The surface that this binder covers on proteasome assembly chaperone 1 from ants (Formicidae) is formed by a pair of helices, nearby strand residues and an exposed loop. It mixes hydrophobic side chains with polar groups and accessible backbone. The binder, a 63-residue miniprotein, meets it mainly through its second and third helices and its C-terminal tail.

The target sequence, which may represent a single domain of the protein, is: MMRTSMNQLIFNILPLVVQYLYSKTEACIIEDENQKKVSVIYHIDKQKYMCMILPQFDTRNAGKLINQISDIIQISENMISIICLHISQFQNTNIPEIPSFLRTLVTKNENFKKWETELLEQPNIVFGVGAGVLSYAELMGMSAKLYVFYIDSLVLDSKCAEPIIQILTNEISCTLQQPKFIENSFSKGNLYM

The starting binder is: MTFEEALKELKEYLKKYGDVDAEEVVENVREILENAGIPDEEAAKRVQEYIERLKEGEINVIF

Backbone model:
């Protein structure tokens, strides 16, 4: 059921996610002090927005970015953040023997059921601007969810993308398309985030 | 506890994570709380609760 306009804001550091979106419009371009583009806010559909964090973004400016878009954040009823880490950063004696997997973290105020996805177990800790969205939500008493996407390569390819497609399908419910992947297209960016 | 004392406690806690820039984290936390206009007493309380959640493993994220 559509409660008049469910405002959803997704923070995302993965360019691949944008390629799966059927419809998107650049709503805002965010530049640093040298007029270099560091973030783009897309309008996806209805009341859904995605803040794409570009690789040149300086994490020292995370608080300033959040403050710059605070008007959008304040009207959001659902905040999701998506980050990506290399599997070597996963601290567990039982590392999954699959090319990619997800872990989840939630704020205190998020009505989260433990059995929907695996929570990120101790002693793992994540940091950076995408993780900082959850820290912000915690400090502000807001509801938010972070998906940590672990992969076994420096470059995300279509074989590794299945868990992120599940997020887009199940959590965001936006119209998706099948992007045309050429395996080396992700190596151009060499994005780790 | 004052807001500055709570931020110093957060900084000290974060030092155990070698690949985390504790100063960067503290400055980002200060930036959002001050811009939101949260009074220092309440801000200190929120930082203290954030530290406690980190220590108990209920939230494993750092700004």
């Amino acid at each position: 059921m559509m409660r008049t306009s469910m405002n959803q804001l997704i923070f995302n550091i993965l360019p691949l996610v944008v390629q799966y979106l059927y419809s998107k419009t650049e709503a805002c371009i965010i530049e640093d002090e040298n007029q270099k583009k560091v973030s783009v806010i897309y309008h996806i559909d209805k009341q859904k927005y995605m803040c794409m964090i570009l690789p040149q973004f300086d994490t020292r400016n995370a608080g300033k970015l959040i403050n710059q878009i605070s008007d959008i954040i304040q009207i959001s009823e659902n905040m999701i953040s998506i980050i990506c880490l290399h599997i070597s950063q996963f601290q567990n004696t039982n590392i999954p023997e699959i090319p990619s997997f997800l872990r989840t973290l939630v704020t205190k105020n998020e009505n989260f059921k433990k059995w929907e996805t695996e929570l990120l177990e101790q002693p793992n800790i994540v940091f950076g601007v995408g993780a900082g969205v959850l820290s912000y939500a915690e400090l502000m008493g807001m509801s938010a969810k972070l998906y940590v996407f672990y992969i076994d390569s420096l470059v995300l390819d279509s074989k590794c993308a299945e868990p992120i497609i599940q997020i887009l399908t199940n959590e965001i419910s936006c119209t998706l398309q099948q992007p045309k992947f050429i395996e080396n297209s992700f190596s151009k960016g060499n994005l780790y985030m | 506890m004052t807001f500055e004392e709570a931020l110093k406690e957060l900084k000290e806690y974060l030092k155990k994570y070698g690949d985390v820039d504790a100063e960067e984290v503290v400055e980002n936390v200060r930036e959002i709380l001050e811009n939101a206009g949260i009074p220092d007493e309440e801000a200190a309380k929120r930082v203290q609760e954030y530290i406690e959640r980190l220590k108990e493993g209920e939230i494993n994220v750092i700004f």

All structures here are computed, and every effect on binding is an estimate that no experiment has checked. Each design introduces one mutation into the running best, initially the starting binder, and is compared with it.

I32V, in the binder's second helix, is predicted to be advantageous and becomes the running best. Valine is a methylene group smaller than isoleucine, yet it rests against the same target residues, G63, I66, Y136 and M140. It may fit more comfortably between the target helices, but the contacts do not explain the gain, particularly as the binder's tail loses backbone hydrogen bonds to target S135 and G128.

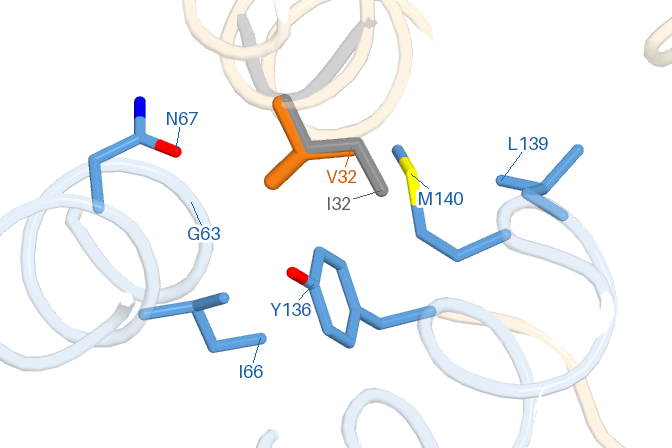
I32V beside target G63, I66, Y136 and M140, with the old side chain in gray, the new one in orange and target residues in blue. Only one of the repeated predictions is pictured each time, with dashes for its possible hydrogen bonds; the discussion ignores those that don't recur across predictions.

With I62P, in the tail, predicted binding is weaker. Proline preserves the isoleucine's contacts with target I125 and F127 but loses its backbone hydrogen bonding to V126. Proline has no amide hydrogen to donate and restricts the chain's conformation, which probably makes it a poor partner for this loop. Binder E24 also leaves target T59 and R60, and new hydrogen bonds elsewhere do not offset the losses. Isoleucine stays.

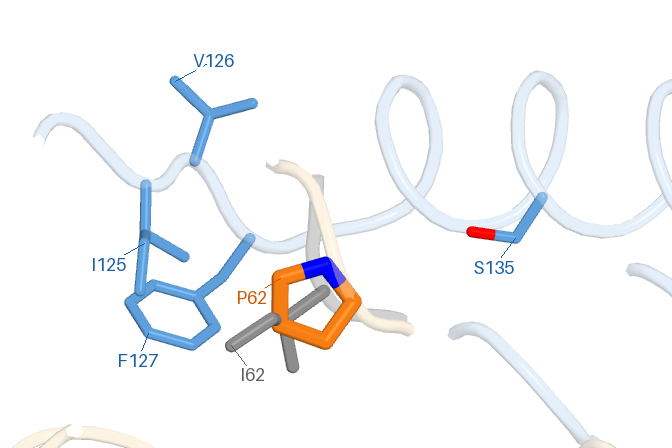
I62P with target I125, V126, F127 and S135.

N60A, also in the tail, is predicted to be tolerated, with no clear change from the running best. The asparagine lies against target L105 and hydrogen-bonds to Q122 and the backbone of L120 and N124. Alanine gives up these interactions, touches I125 instead and keeps the main-chain pairing with V126. This suggests that the backbone matters more here than the polar side chain. Like any neutral mutation in this series, it is not carried forward.

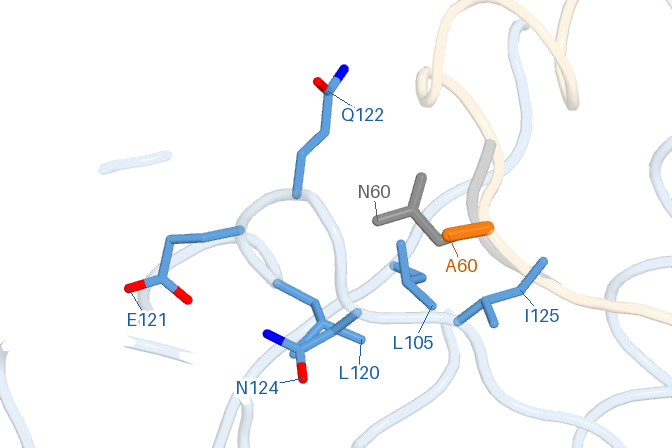
N60A with target L105, L120, Q122, N124 and I125.

N28R leaves predicted binding essentially unchanged. From the second helix, the asparagine hydrogen-bonds to the backbone of target T59 and G63 and sits against A62 and G63, whereas the longer arginine only grazes R60 and G63. Either the original bonds contribute little, or new contacts elsewhere, including one between binder I59 and target T107, compensate.

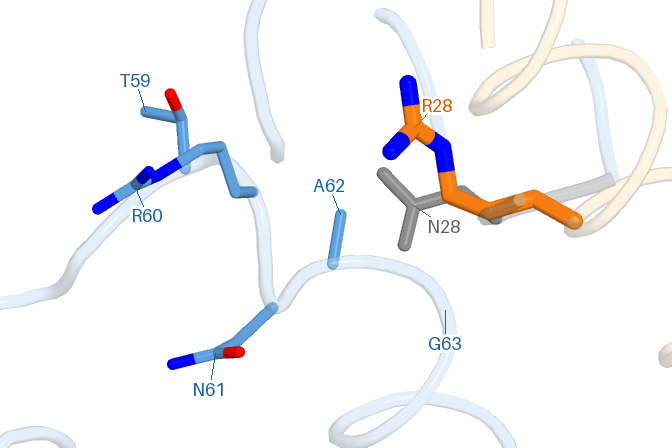
N28R with target T59, R60, A62 and G63.

In the third helix, R53Q is likewise neutral in the prediction. Arginine lies along target K108 and E138 and forms a salt bridge with the latter, while the shorter, uncharged glutamine scarcely reaches either. Surface salt bridges often yield little because their partners are well solvated when apart, and that may be the case here.

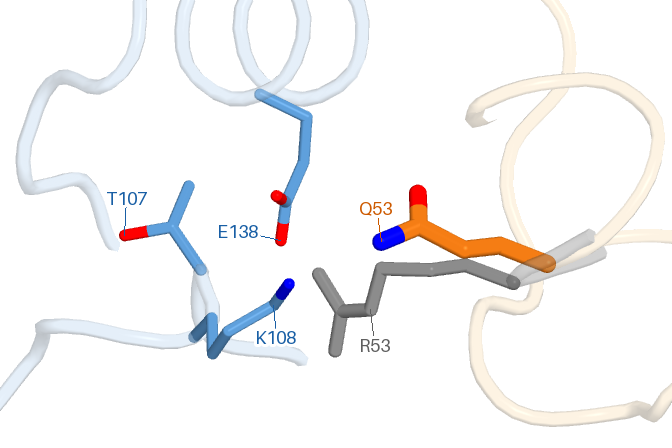
R53Q with target T107, K108 and E138.

The modelled interface neither improves nor deteriorates with E24W. The glutamate, in the second helix, touches target T59 and R60 and hydrogen-bonds to T59. Tryptophan retains only the contact with R60, and nearby binder N28 loses its bond to the T59 backbone. The broad ring may recover some of this loss against the arginine, but it brings no net benefit.

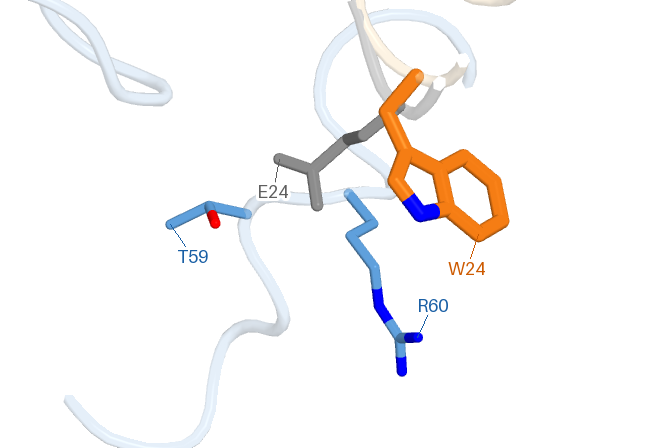
E24W with target T59 and R60.

Y17F, in a binder loop, is predicted to be tolerated. Both rings lie against target I125, and the tyrosine hydroxyl has no hydrogen bond to the target to lose. The contact therefore appears to rest on the aromatic ring, which the two residues share.

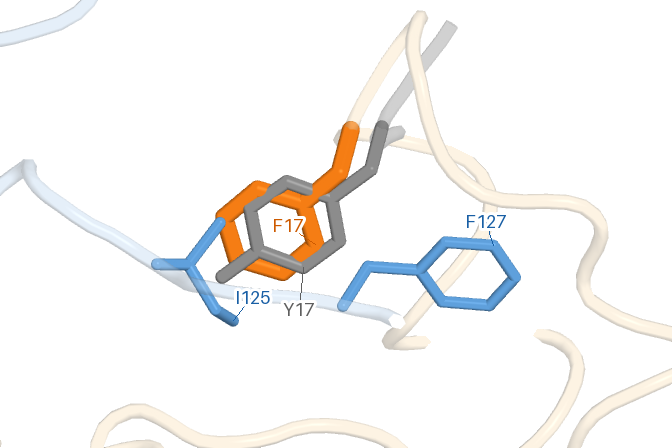
Y17F with target I125 and F127.

V20L, in the same loop, makes no appreciable difference to predicted binding. Leucine meets target F127 just as valine does, and its extra carbon finds no new partner. Either aliphatic side chain seems sufficient to cover this ring.

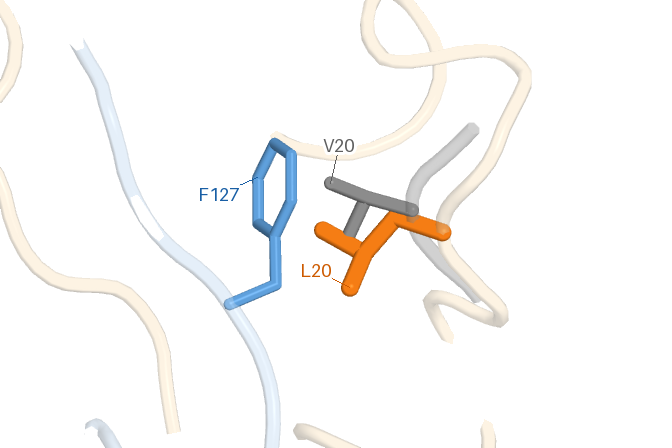
V20L with target F127.

V29N is predicted to be severely damaging. The valine, in the second helix, presses against target L139, but asparagine holds no stable contact with the target. Binder D19, E24 and N28 lose interactions as well. A polar amide is a poor match for a leucine side chain, and the spread of the losses suggests that the valine also helps to seat the helix.

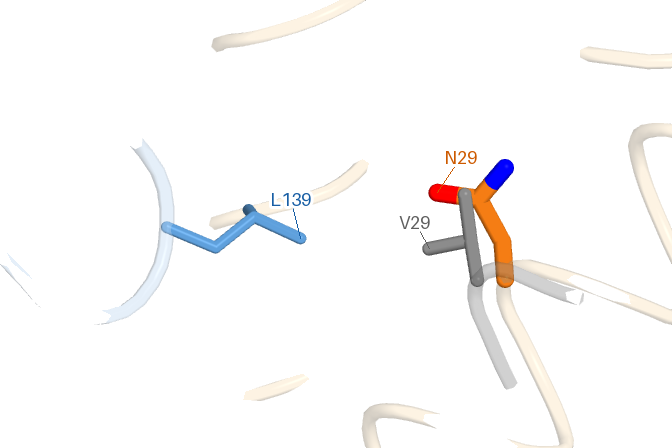
V29N with target L139.

With Y50G, the modelled interface deteriorates sharply. From the third helix, the tyrosine covers target S135 and L139 and hydrogen-bonds to S135, serving both the polar and the nonpolar parts of this patch. Glycine supplies none of this, and binder R53 no longer rests on target E138. Because glycine also tends to destabilize helices, the penalty may combine lost contacts with a less secure fold.

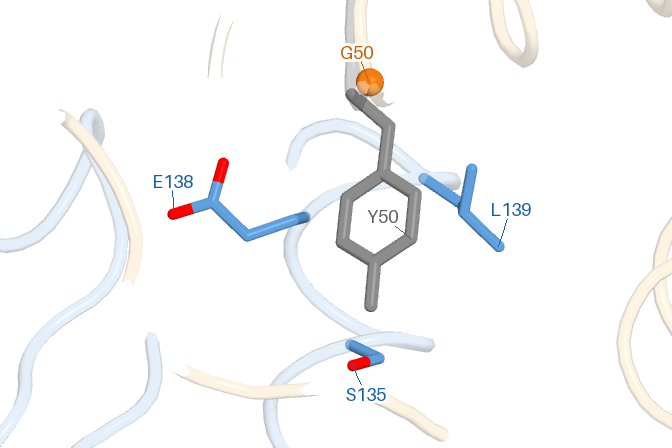
Y50G with target S135, E138 and L139.

Predicted binding is much weaker with L33R. The leucine, in the second helix, contacts target M140, whereas arginine finds no lasting partner. The neighbouring binder residues suffer too: V32 leaves M140, and E31 and N35 lose hydrogen bonds to target N67. A long, charged side chain probably cannot be accommodated in this hydrophobic junction without disturbing the helix around it.

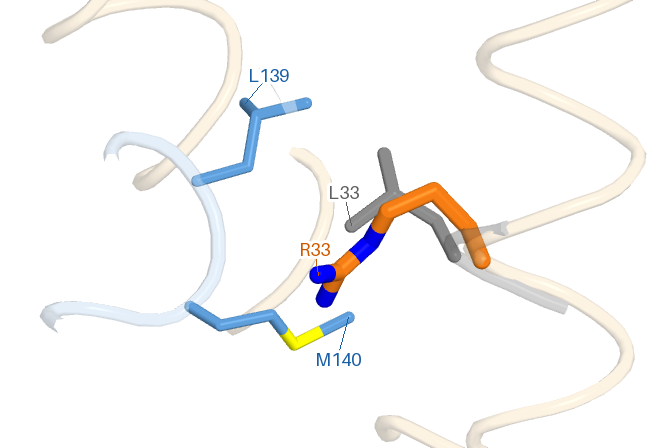
L33R with target L139 and M140.

V61A, in the tail, makes predicted binding stronger and joins I32V in the running best. Valine touches target L105, V126, A131, L134 and S135. Alanine keeps the nonpolar contacts with A131 and L134, and its backbone hydrogen-bonds to S135. Binder I62 regains its main-chain bond with target G128 and binder I59 reaches T107, although binder N60 loses its bonds to L120 and Q122. A plausible reading is that the smaller side chain lets the tail settle into a better position for backbone bonding.

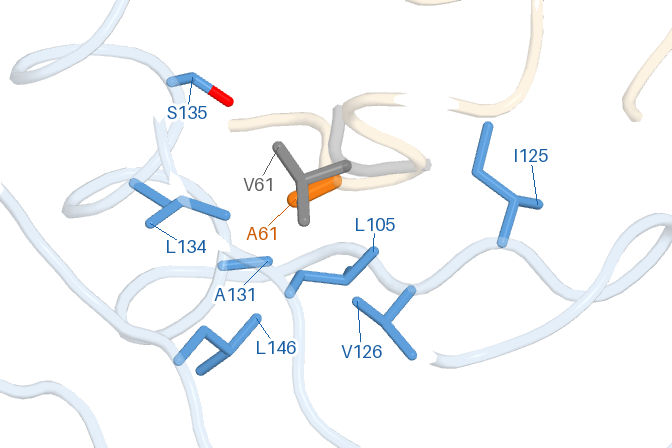
V61A with target L105, V126, A131, L134 and S135.

Against this new running best, N35M is predicted to be neutral. Methionine maintains the second helix's contact with target N67 but gives up the asparagine's hydrogen bond to it. That bond appears dispensable, or at least replaceable by nonpolar contact.

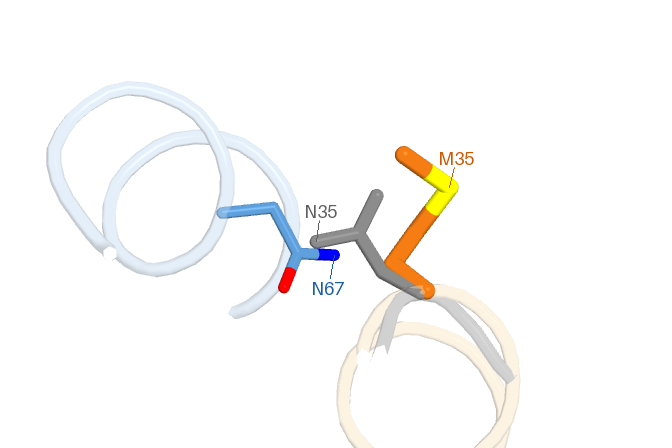
N35M with target N67.

L54R, in the third helix, is predicted to be damaging. Leucine and arginine alike only brush target Q122 and I125, so direct contacts do not account for the result. The tail, however, loses the contact between binder I59 and target T107 and the backbone bond between binder I62 and target G128. The leucine may support the tail's placement from within the binder, and it is retained.

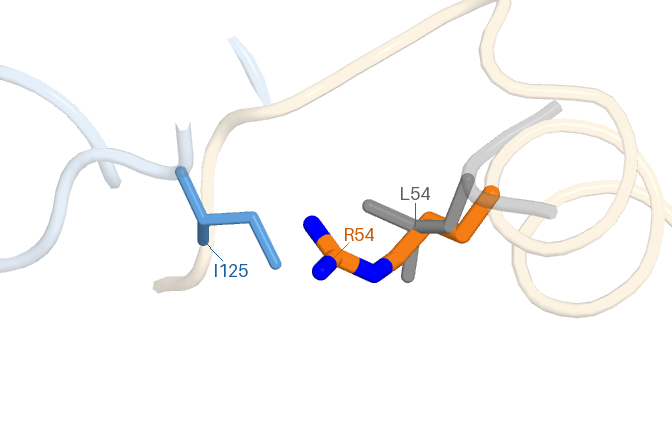
L54R with target I125.

R53M leaves the modelled interface about as favorable as before. Methionine still lies against target E138 but loses the salt bridge and the contact with K108, while the tail exchanges some interactions for others. Together with the glutamine result, this suggests that position 53 does not need a positive charge.

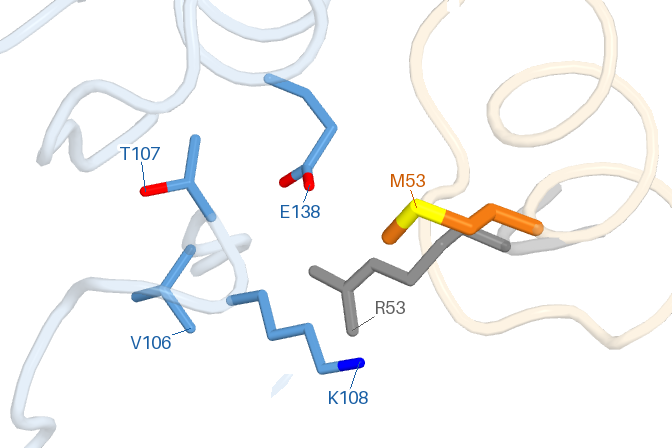
R53M with target V106, T107, K108 and E138.

The modelled interface deteriorates with F63I, at the binder's C-terminus, and the mutation is discarded. Phenylalanine spans both target helices, touching A62 and I66 on one and G132, S135 and Y136 on the other. Isoleucine reaches only G132 and S135, and the backbone bond from this position to S135 is lost. Binder E24 and N28 also lose contacts around target T59. Hydrophobicity alone seems insufficient where the reach of a flat ring is needed to bridge the groove.

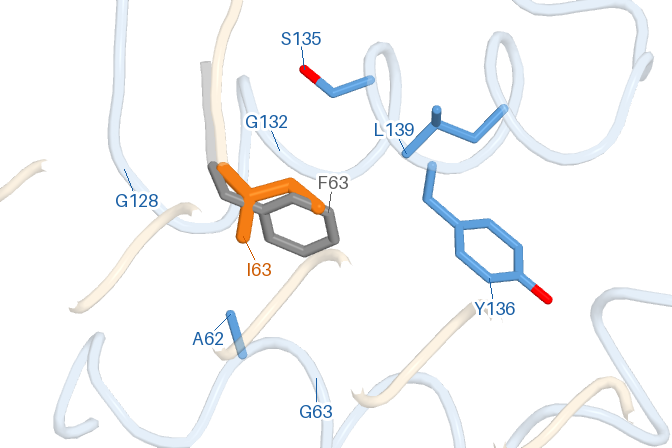
F63I with target A62, G132, S135 and Y136.

The best design overall carries I32V and V61A. Its interface is modelled with confidence, and its predicted binding is much stronger than that of the starting binder. Its sequence is: MTFEEALKELKEYLKKYGDVDAEEVVENVREVLENAGIPDEEAAKRVQEYIERLKEGEINAIF

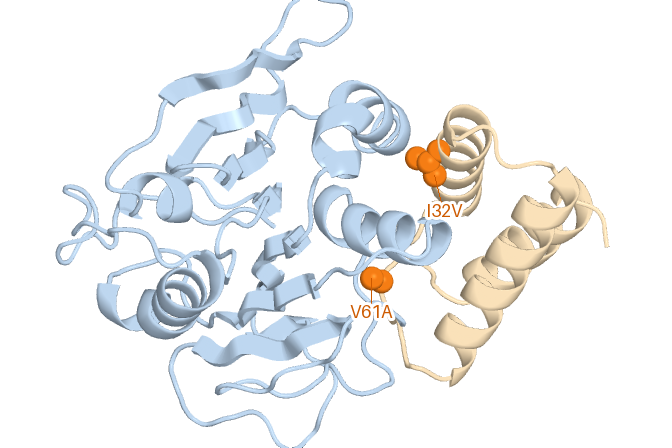
The final complex, with the target in pale blue, the binder in pale orange and the mutated side chains at positions 32 and 61 as orange spheres.

For this target, the predictions favor a binder that covers the hydrophobic patch at L139 and M140 with matching side chains. Binder V29, L33 and Y50 appear to carry this part of the interface, with aliphatic residues at 29 and 33 and, at 50, a ring that can also hydrogen-bond to target S135. The tail supplies the other anchor, with an aromatic residue at 63 bridging the target helices and a backbone free to pair with target V126 and G128. Smaller nonpolar residues are preferred at two positions, valine over isoleucine at 32 and alanine over valine at 61.

Binder positions 17, 20, 24, 28, 35, 53 and 60 each accept the substitutions tried without predicted gain or loss, although several of those remove hydrogen bonds or a salt bridge. The predictions argue against polar or charged residues at 29 and 33, glycine at 50, arginine at 54, proline at 62 and a smaller, branched side chain at 63. What they favor is well-fitted hydrophobic packing together with an intact backbone pairing along the tail.